The binder, a nanobody, covers a largely helical surface of a DUF1320 domain-containing protein from Spirochaetota, along with the loops beside it. All structures and binding outcomes here come from prediction, not measurement.

Target: MYCQINDLFNQMDSESLKRYAGEAEDTGDEYIGRVESAISKASAEIDGYLLVKYAVPLSVSEKIYPMVVKIAVDFALFNVVSRRGFGKEANEQIIFERYKNGIEYLKKISGFSEQGKNSASSGGLPLIKSPEKMFNDWRGF

Starting binder: QVQLVETGGGLVQPGGSLRLSCTASGFTFSYSNMTWYRQAPGKQRELVAVITSADGFANYTDSVRGRFTISRDNTKNMVYLQMNSLKPEDTAVYYCNVYGSESWGQGTQVTVSS

The two are predicted to dock like this:
């Protein structure tokens, strides 16, 4: 894990995280487990970009480590917020832009390659669609 | 439970081509980074290629870059490895996997020999 739940609380208050990660049937802090799942998924996604050039999980001694931690927070927040589909709120758009910037940074540091194709999804990315359609693609949470 | 079935291996001459297929189940395939590994006799299993789930970004180890192409089909839960310009050094059992899993299929044998 490149980040922990407290790193997310530093960026978004617990009430907002609970609103995005909670369900109506929750009776306590069940949303915490969903936030931790979002963090775990963020770390696994990052490692796919690093895996060829770097030992994964990335060592704290690597020069890029602080940026990867920052990207992990951005990805985890994106995973939490996108559970409900994206609205047009300014904070949600910023979260989406940071997610996209993180992808571009990771591709740049991956050591080079031509991009492979998803043969079935050549019309779009499996996880990145228009904000109003992402909710259906995230049902794995 | 993660299940992986590799097919498409065989015997080819140097310079030849093969296309490996992997059928995956037991996890949400479209959200998972997929990998190919290979293991030659007496050697450790080594990474060959990765394809990310977010944007289908592919990367390769230097020994296969330019010769191998990884791809995926999310509607069929399949990942592929197109292997061109095969060399005797590519002789190995090839395995697909989902990143982070310790479950492995039986693999598929690729033998490159004149």
């Amino acid at each position: 894990m490149y980040c922990q739940i407290n790193d997310l609380f530093n960026q978004m208050d617990s009430e907002s995280l609970k609103r995005y990660a909670g369900e109506a049937e929750d009776t306590g802090d069940e949303y915490i487990g969903r936030v931790e799942s979002a963090i775990s998924k963020a770390s696994a996604e990052i490692d796919g970009y690093l895996l060829v050039k770097y030992a994964v999980p990335l060592s704290v001694s690597e020069k890029i480590y602080p940026m990867v931690v920052k990207i992990a927070v951005d990805f985890a927040l994106f995973n939490v917020v996108s559970r409900r589909g994206f609205g047009k709120e300014a904070n949600e758009q910023i979260i989406f832009e940071r997610y996209k910037n993180g992808i571009e940074y990771l591709k740049k540091i991956s050591g080079f390659s031509e991009q492979g194709k998803n043969s079935a999804s050549s019309g779009g990315l499996p996880l990145i669609k228009s904000p109003e359609k992402m909710f259906n693609d995230w049902r794995g949470f | 439970q993660v299940q992986l079935v590799e097919t498409g291996g065989g015997l080819v001459q140097p310079g030849g081509s093969l296309r490996l297929s992997c059928t995956a189940s037991g996890f949400t395939f479209s959200y998972s980074n997929m990998t190919w590994y290979r293991q030659a006799p007496g050697k450790q299993r080594e990474l060959v290629a990765v394809i990310t789930s977010a944007d289908g970004f592919a990367n390769y180890t230097d020994s296969v870059r330019g010769r191998f192409t990884i791809s995926r089909d999310n509607t069929k839960n399949m990942v592929y490895l197109q292997m061109n310009s095969l060399k005797p050094e590519d002789t190995a059992v090839y395995y697909c996997n989902v990143y982070g899993s310790e479950s492995w299929g039986q693999g598929t044998q690729v033998t490159v020999s004149s």

Numbering runs sequentially along each chain, with no antibody scheme. Mutations are always in the binder, and each variant is built on the best design so far, initially the starting binder.

## Variant 1

Asn33Gln/Ser53Pro/Asp55Glu alters CDR1 and CDR2. Asn33 hydrogen-bonds to the backbone of target Ala44 and Glu45 and lies against Gly48, while Ser53 grazes Glu45. Asp55 hydrogen-bonds to target Tyr49 and forms a salt bridge with Lys107. Should the binder carry these mutations, its predicted affinity falls sharply. No reliable pose emerges. Lengthening two hydrogen-bonding side chains may misplace their polar ends.

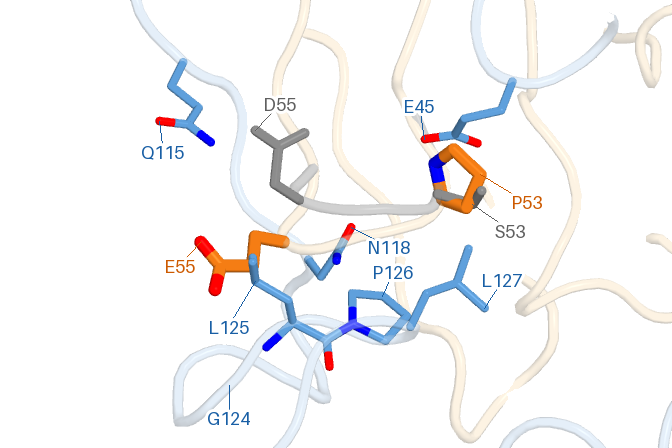
Asp55Glu and Ser53Pro near target Glu45, Gln115 and Asn118, with old side chains gray, new ones orange and target residues blue. These views use one predicted model apiece and draw its polar contacts as dashes; only those that persist from model to model count as bonds in the text.

## Variant 2

In Tyr31Thr/Phe57Trp/Asn59Met, CDR1's Tyr31 has no stable contact to give up. In CDR2, Phe57 rests on target Tyr49, Lys107 and Ser110, and Asn59 touches Val52 and hydrogen-bonds to the Ser110 backbone. The resulting binder is modelled as far looser than the starting one. Its placement is uncertain, but methionine cannot reproduce Asn59's hydrogen bond, which may contribute.

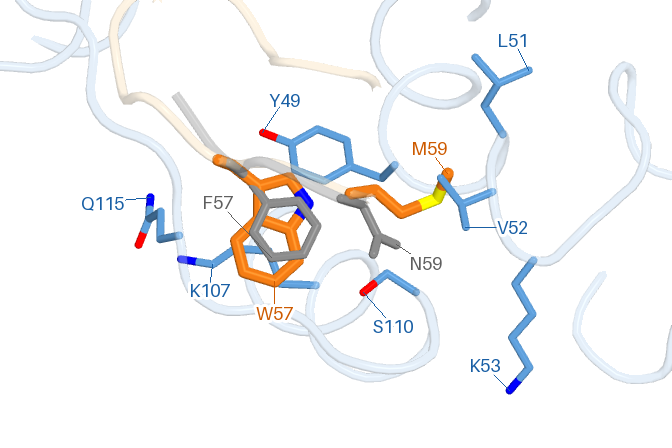
Phe57Trp and Asn59Met with target Tyr49, Val52, Lys107 and Ser110.

## Variant 3

Asn33Tyr/Asp55Thr/Asn59His replaces the binder's hydrogen-bond partners for target Ala44, Glu45, Tyr49 and Ser110. If these mutations are introduced, predicted binding weakens greatly. The model finds no dependable pose. Threonine lacks the charge to pair with target Lys107, and tyrosine may be too bulky beside Gly48.

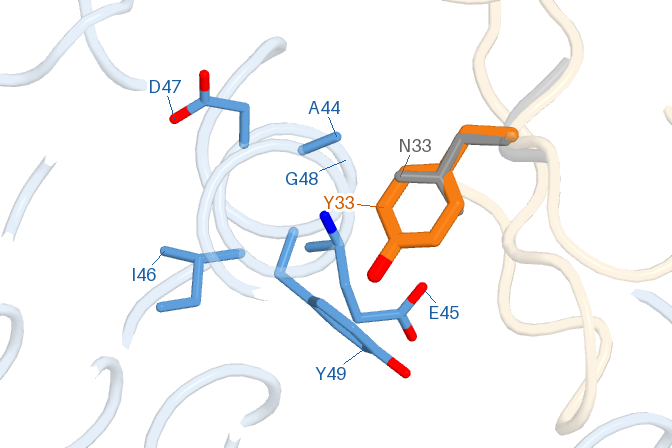
Asn33Tyr with target Ala44, Glu45 and Gly48.

## Variant 4

Asn33Lys/Thr35Asn/Phe57Trp changes Asn33, over target Ala44 and Glu45; CDR1's Thr35, which brushes Leu51; and Phe57, against Tyr49, Lys107 and Ser110. Computed binding afterwards is much reduced. With the pose unresolved, no single cause can be identified, though a long lysine may fit poorly so near the target's backbone.

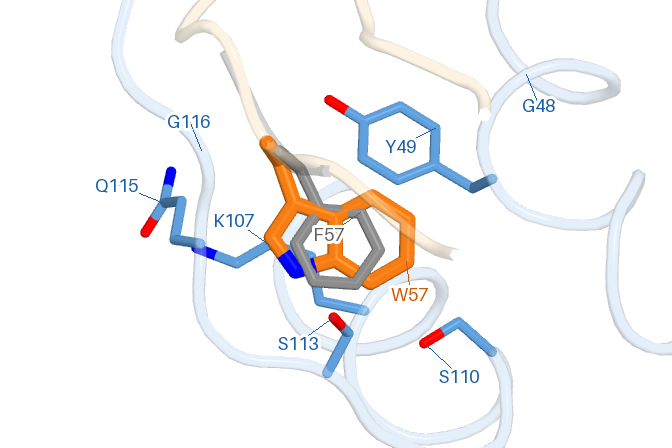
Phe57Trp with target Tyr49, Lys107 and Ser110.

## Variant 5

Asn33Leu/Thr52Phe/Ser53Lys replaces Asn33 and Ser53, both by target Glu45, and CDR2's Thr52, which sits against Gly48 and hydrogen-bonds to Tyr49. The combination is expected to lower affinity steeply. No trustworthy pose results. Leucine and phenylalanine cannot make the old side-chain hydrogen bonds and may crowd the target helix.

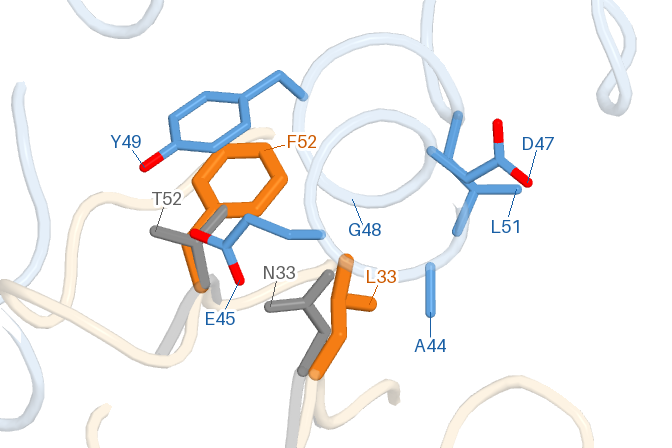
Thr52Phe and Asn33Leu with target Ala44, Glu45, Gly48 and Tyr49.

## Variant 6

Tyr31Met alone changes a CDR1 residue with no lasting target contact. Should the binder carry it, predicted affinity holds about steady. The pose moves and Met31 meets target Trp138, but this hydrophobic contact apparently adds little. The starting binder remains the best design so far.

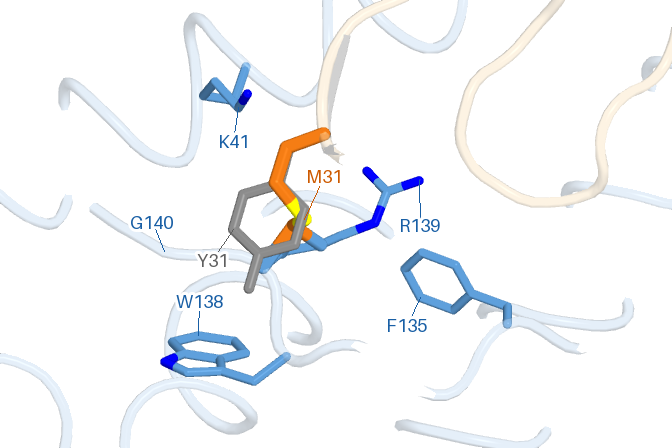
Tyr31Met with target Lys41, Phe135 and Trp138.

## Variant 7

Phe57Leu removes the aromatic ring lying against target Tyr49, Lys107 and Ser110. This binder is predicted to be far looser than the best design so far. It has no well-defined pose. As the only mutation, it suggests that this patch needs a broad, flat ring, which leucine cannot supply.

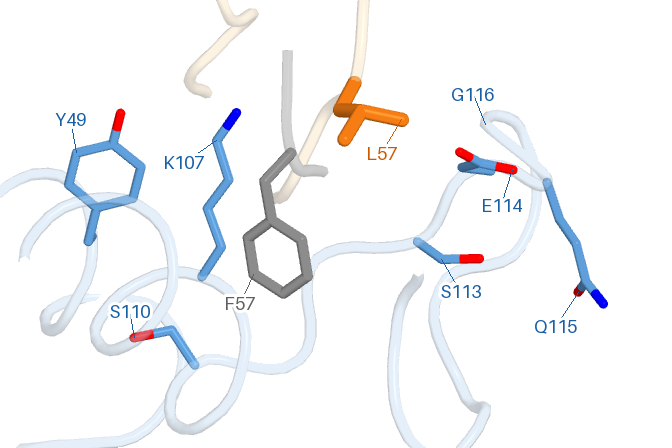
Phe57Leu with target Tyr49, Lys107 and Ser110.

## Variant 8

Ser53Pro/Tyr99Ile pairs a change at the edge of target Glu45 with one in CDR3. The binder's Tyr99 covers target Ala44, Asp47, Leu51 and Val56 and hydrogen-bonds to Asp47. If both are introduced, modelled binding weakens severely. The pose is unreliable. Isoleucine lacks tyrosine's reach and hydroxyl, but its effect cannot be separated from the proline's.

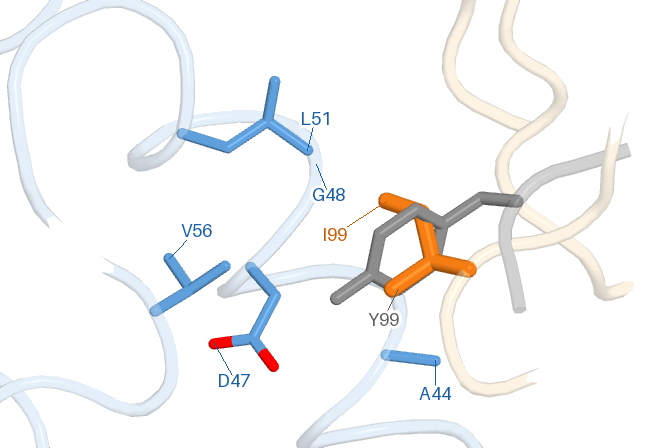
Tyr99Ile with target Ala44, Asp47, Leu51 and Val56.

## Variant 9

Asn33Pro/Ala54Lys/Tyr99Ile spans all three CDRs. Asn33 bonds to the backbone of target Ala44 and Glu45, and the binder's Tyr99 bonds to Asp47. Ala54 only skims target Glu45, Tyr49, Tyr99 and Ile103. Predicted binding after these mutations is improved, making this the best design so far.

In a shifted pose, Pro33 rests on target Ala44 and Glu45, and Ile99 on Asp47. Lys54 lies along Glu45 and the target's Tyr99, with a backbone hydrogen bond to Glu45. The binder's Thr52 loses its hydrogen bond to Tyr49, and Asp55 comes near the like-charged Glu45. New packing and a positive charge by Glu45 plausibly outweigh these costs, though no one mutation can be credited.

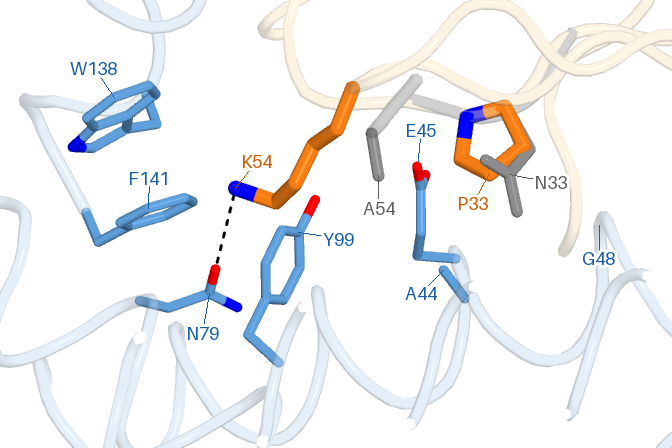
Ala54Lys and Asn33Pro with target Ala44, Glu45 and Tyr99.

## Variant 10

Ile99Leu rearranges the branching of the side chain that touches target Asp47. It is expected to lower affinity, so isoleucine stays. The binder repositions, Leu99 reaches target Leu51 as well as Asp47, and Pro33 gains Gly48. These added contacts do not explain the loss.

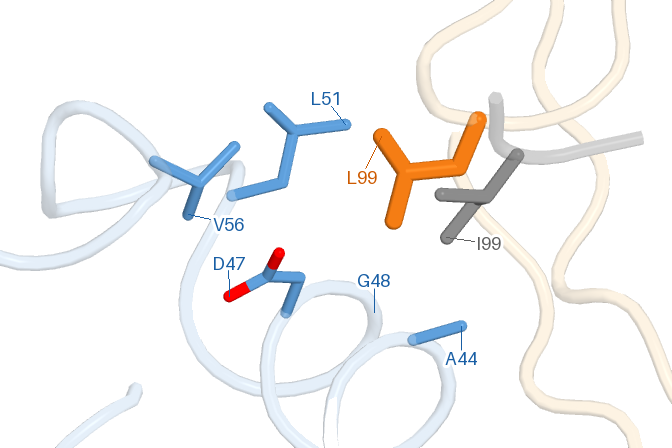
Ile99Leu with target Asp47 and Leu51.

## Variant 11

Thr52Trp/Asp55Trp replaces Thr52, against target Gly48 and Tyr49, and Asp55, which bonds to Tyr49 and Lys107 but sits near Glu45. Should the binder carry both, its computed affinity plummets. No credible pose is found. Two large rings probably overfill the space, and any relief of repulsion from Glu45 costs the salt bridge.

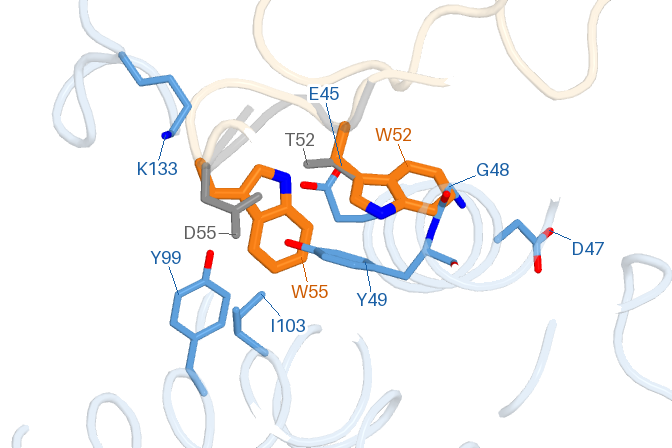
Asp55Trp and Thr52Trp with target Glu45, Gly48 and Tyr49.

## Variant 12

Thr52Ser/Lys54Arg/Asp55Glu makes conservative swaps in CDR2, where Thr52 touches target Gly48 and Tyr49, Lys54 holds Glu45, and Asp55 bonds to Tyr49 and Lys107. The result is a far looser binder in the model.

In the altered pose, Ser52 keeps only Tyr49, and Arg54 leaves Glu45 to hydrogen-bond with target Asn79. Glu55 still bonds to Tyr49 but loses Lys107, and the binder's Phe57 slips off Ser110. Side-chain length and shape seem to matter even when charge is preserved.

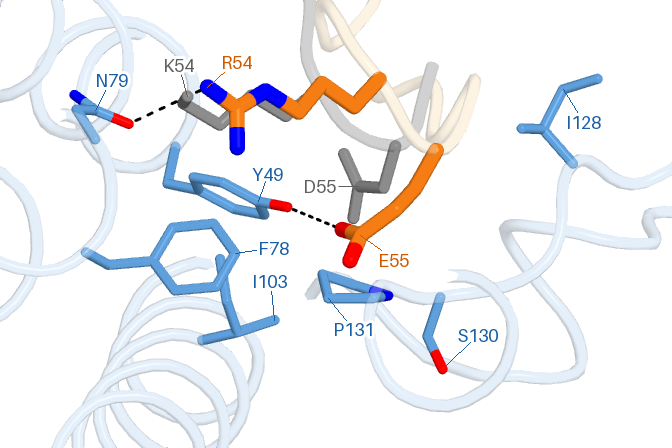
Asp55Glu and Lys54Arg with target Tyr49, Phe78 and Asn79.

## Variant 13

Tyr31Pro/Thr35Ser/Phe57Ile replaces Tyr31, now against target Lys41, Asp137 and Trp138; Thr35, at the fringe of Leu51; and Phe57, on Tyr49, Lys107, Ser110 and Phe112. If these are introduced, predicted binding weakens drastically. The pose cannot be trusted. Losing the ring at 57 is a likely contributor, given Phe57Leu.

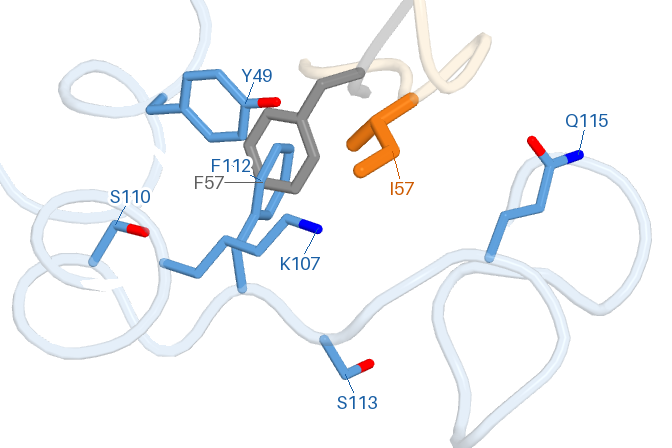
Phe57Ile with target Tyr49, Lys107, Ser110 and Phe112.

## Variant 14

Pro33Ala removes the ring resting on target Ala44 and Glu45. Modelled binding afterwards is greatly reduced. Ala33 makes only glancing contact with Ala44 and Gly48. As the binder shifts, Lys54 loses its backbone bond to Glu45 and Phe57 leaves Ser110. Proline's compact, rigid ring therefore appears to seat the binder on the helix.

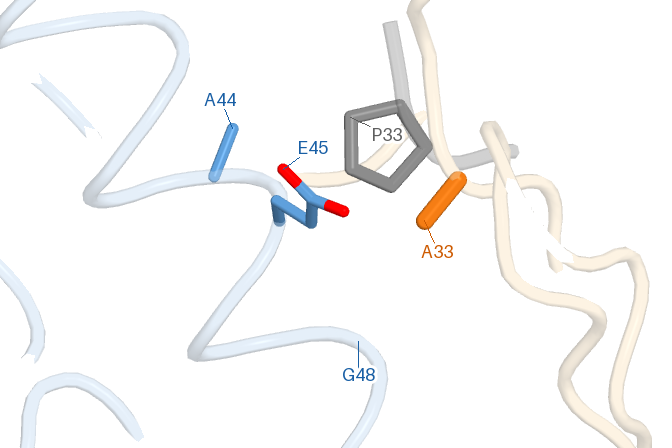
Pro33Ala with target Ala44, Glu45 and Gly48.

## Variant 15

Ser53Pro, on its own this time, replaces a serine that now hydrogen-bonds to target Glu45, including through a backbone contact. It is expected to raise affinity, and it is carried forward.

Pro53 packs against Glu45, and the pose adjusts so that Pro33 reaches target Gly48. Lys54 trades its backbone bond for a salt bridge with Glu45 and also meets target Trp138. Proline may stiffen CDR2 in a shape that aims the lysine well. Variants 1 and 8 contained the same mutation, so its value may depend on its neighbors.

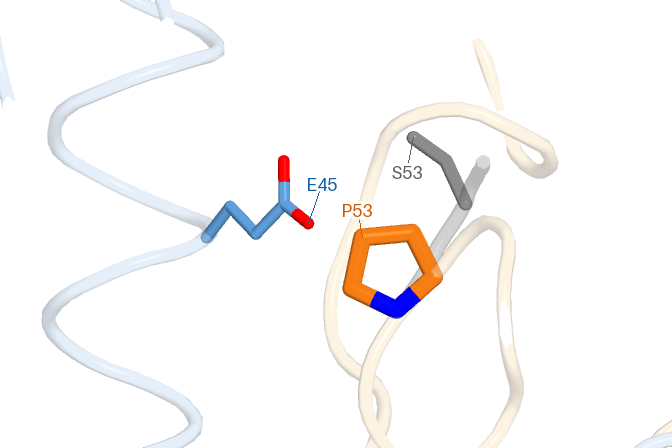
Ser53Pro with target Glu45.

## Variant 16

Phe57Trp/Gly100Asn enlarges the ring now touching target Tyr49, Ile103, Lys107, Phe112 and Lys117, and adds a side chain to CDR3 where glycine has no consistent contact. Should the binder carry both, its predicted affinity rises, and both are kept.

With another shift in pose, Trp57 lies against target Tyr49, Lys107, Phe112 and Gln115. Asn100 hydrogen-bonds to Asp47, and Ile99 gains Ala44. Either the broader ring or the new polar bond could be responsible. Tryptophan is evidently tolerated here, despite its presence in variants 2 and 4.

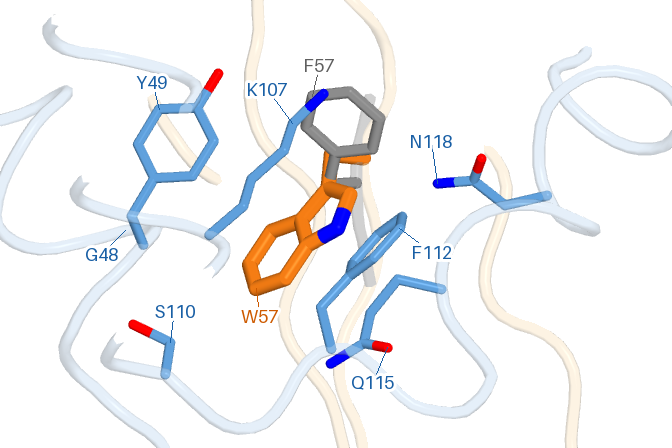
Phe57Trp with target Tyr49, Lys107, Phe112 and Gln115.

## What the target wants

The best design overall is variant 16, carrying Asn33Pro/Ser53Pro/Ala54Lys/Phe57Trp/Tyr99Ile/Gly100Asn. It is predicted to bind far better than the starting binder, with a confidently modelled interface.

Final binder: QVQLVETGGGLVQPGGSLRLSCTASGFTFSYSPMTWYRQAPGKQRELVAVITPKDGWANYTDSVRGRFTISRDNTKNMVYLQMNSLKPEDTAVYYCNVINSESWGQGTQVTVSS

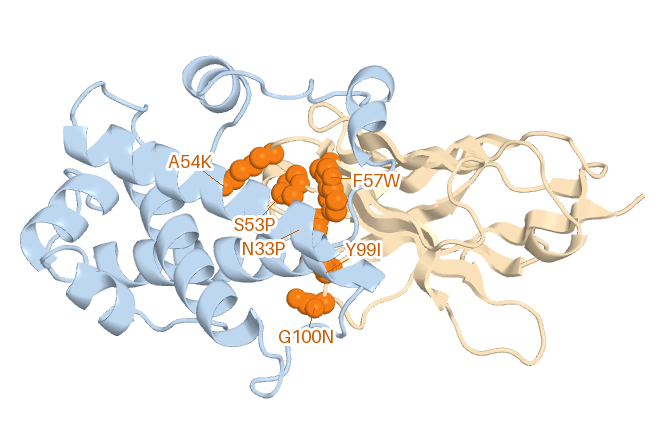
The final complex, with the target pale blue, the binder pale orange and side chains that differ from the start as orange spheres.

The predictions favor prolines at binder positions 33 and 53, against the target helix around Glu45, and an aromatic ring at 57, against Tyr49 and Lys107. They prefer isoleucine to leucine at 99. Less directly, they support a small residue at 52, Lys54 paired with target Glu45, Asp55 paired with Lys107, and Asn100 bonded to Asp47. The binder's Leu47, Val50 and Asn59 cover the target's Leu51 and Val52 patch, while Tyr31 meets Trp138.

The predictions argue against aliphatic residues at 57 and alanine at 33. From combined mutations only, they also discourage bulky side chains at 33 and 52 and any replacement of Asp55, even by glutamate.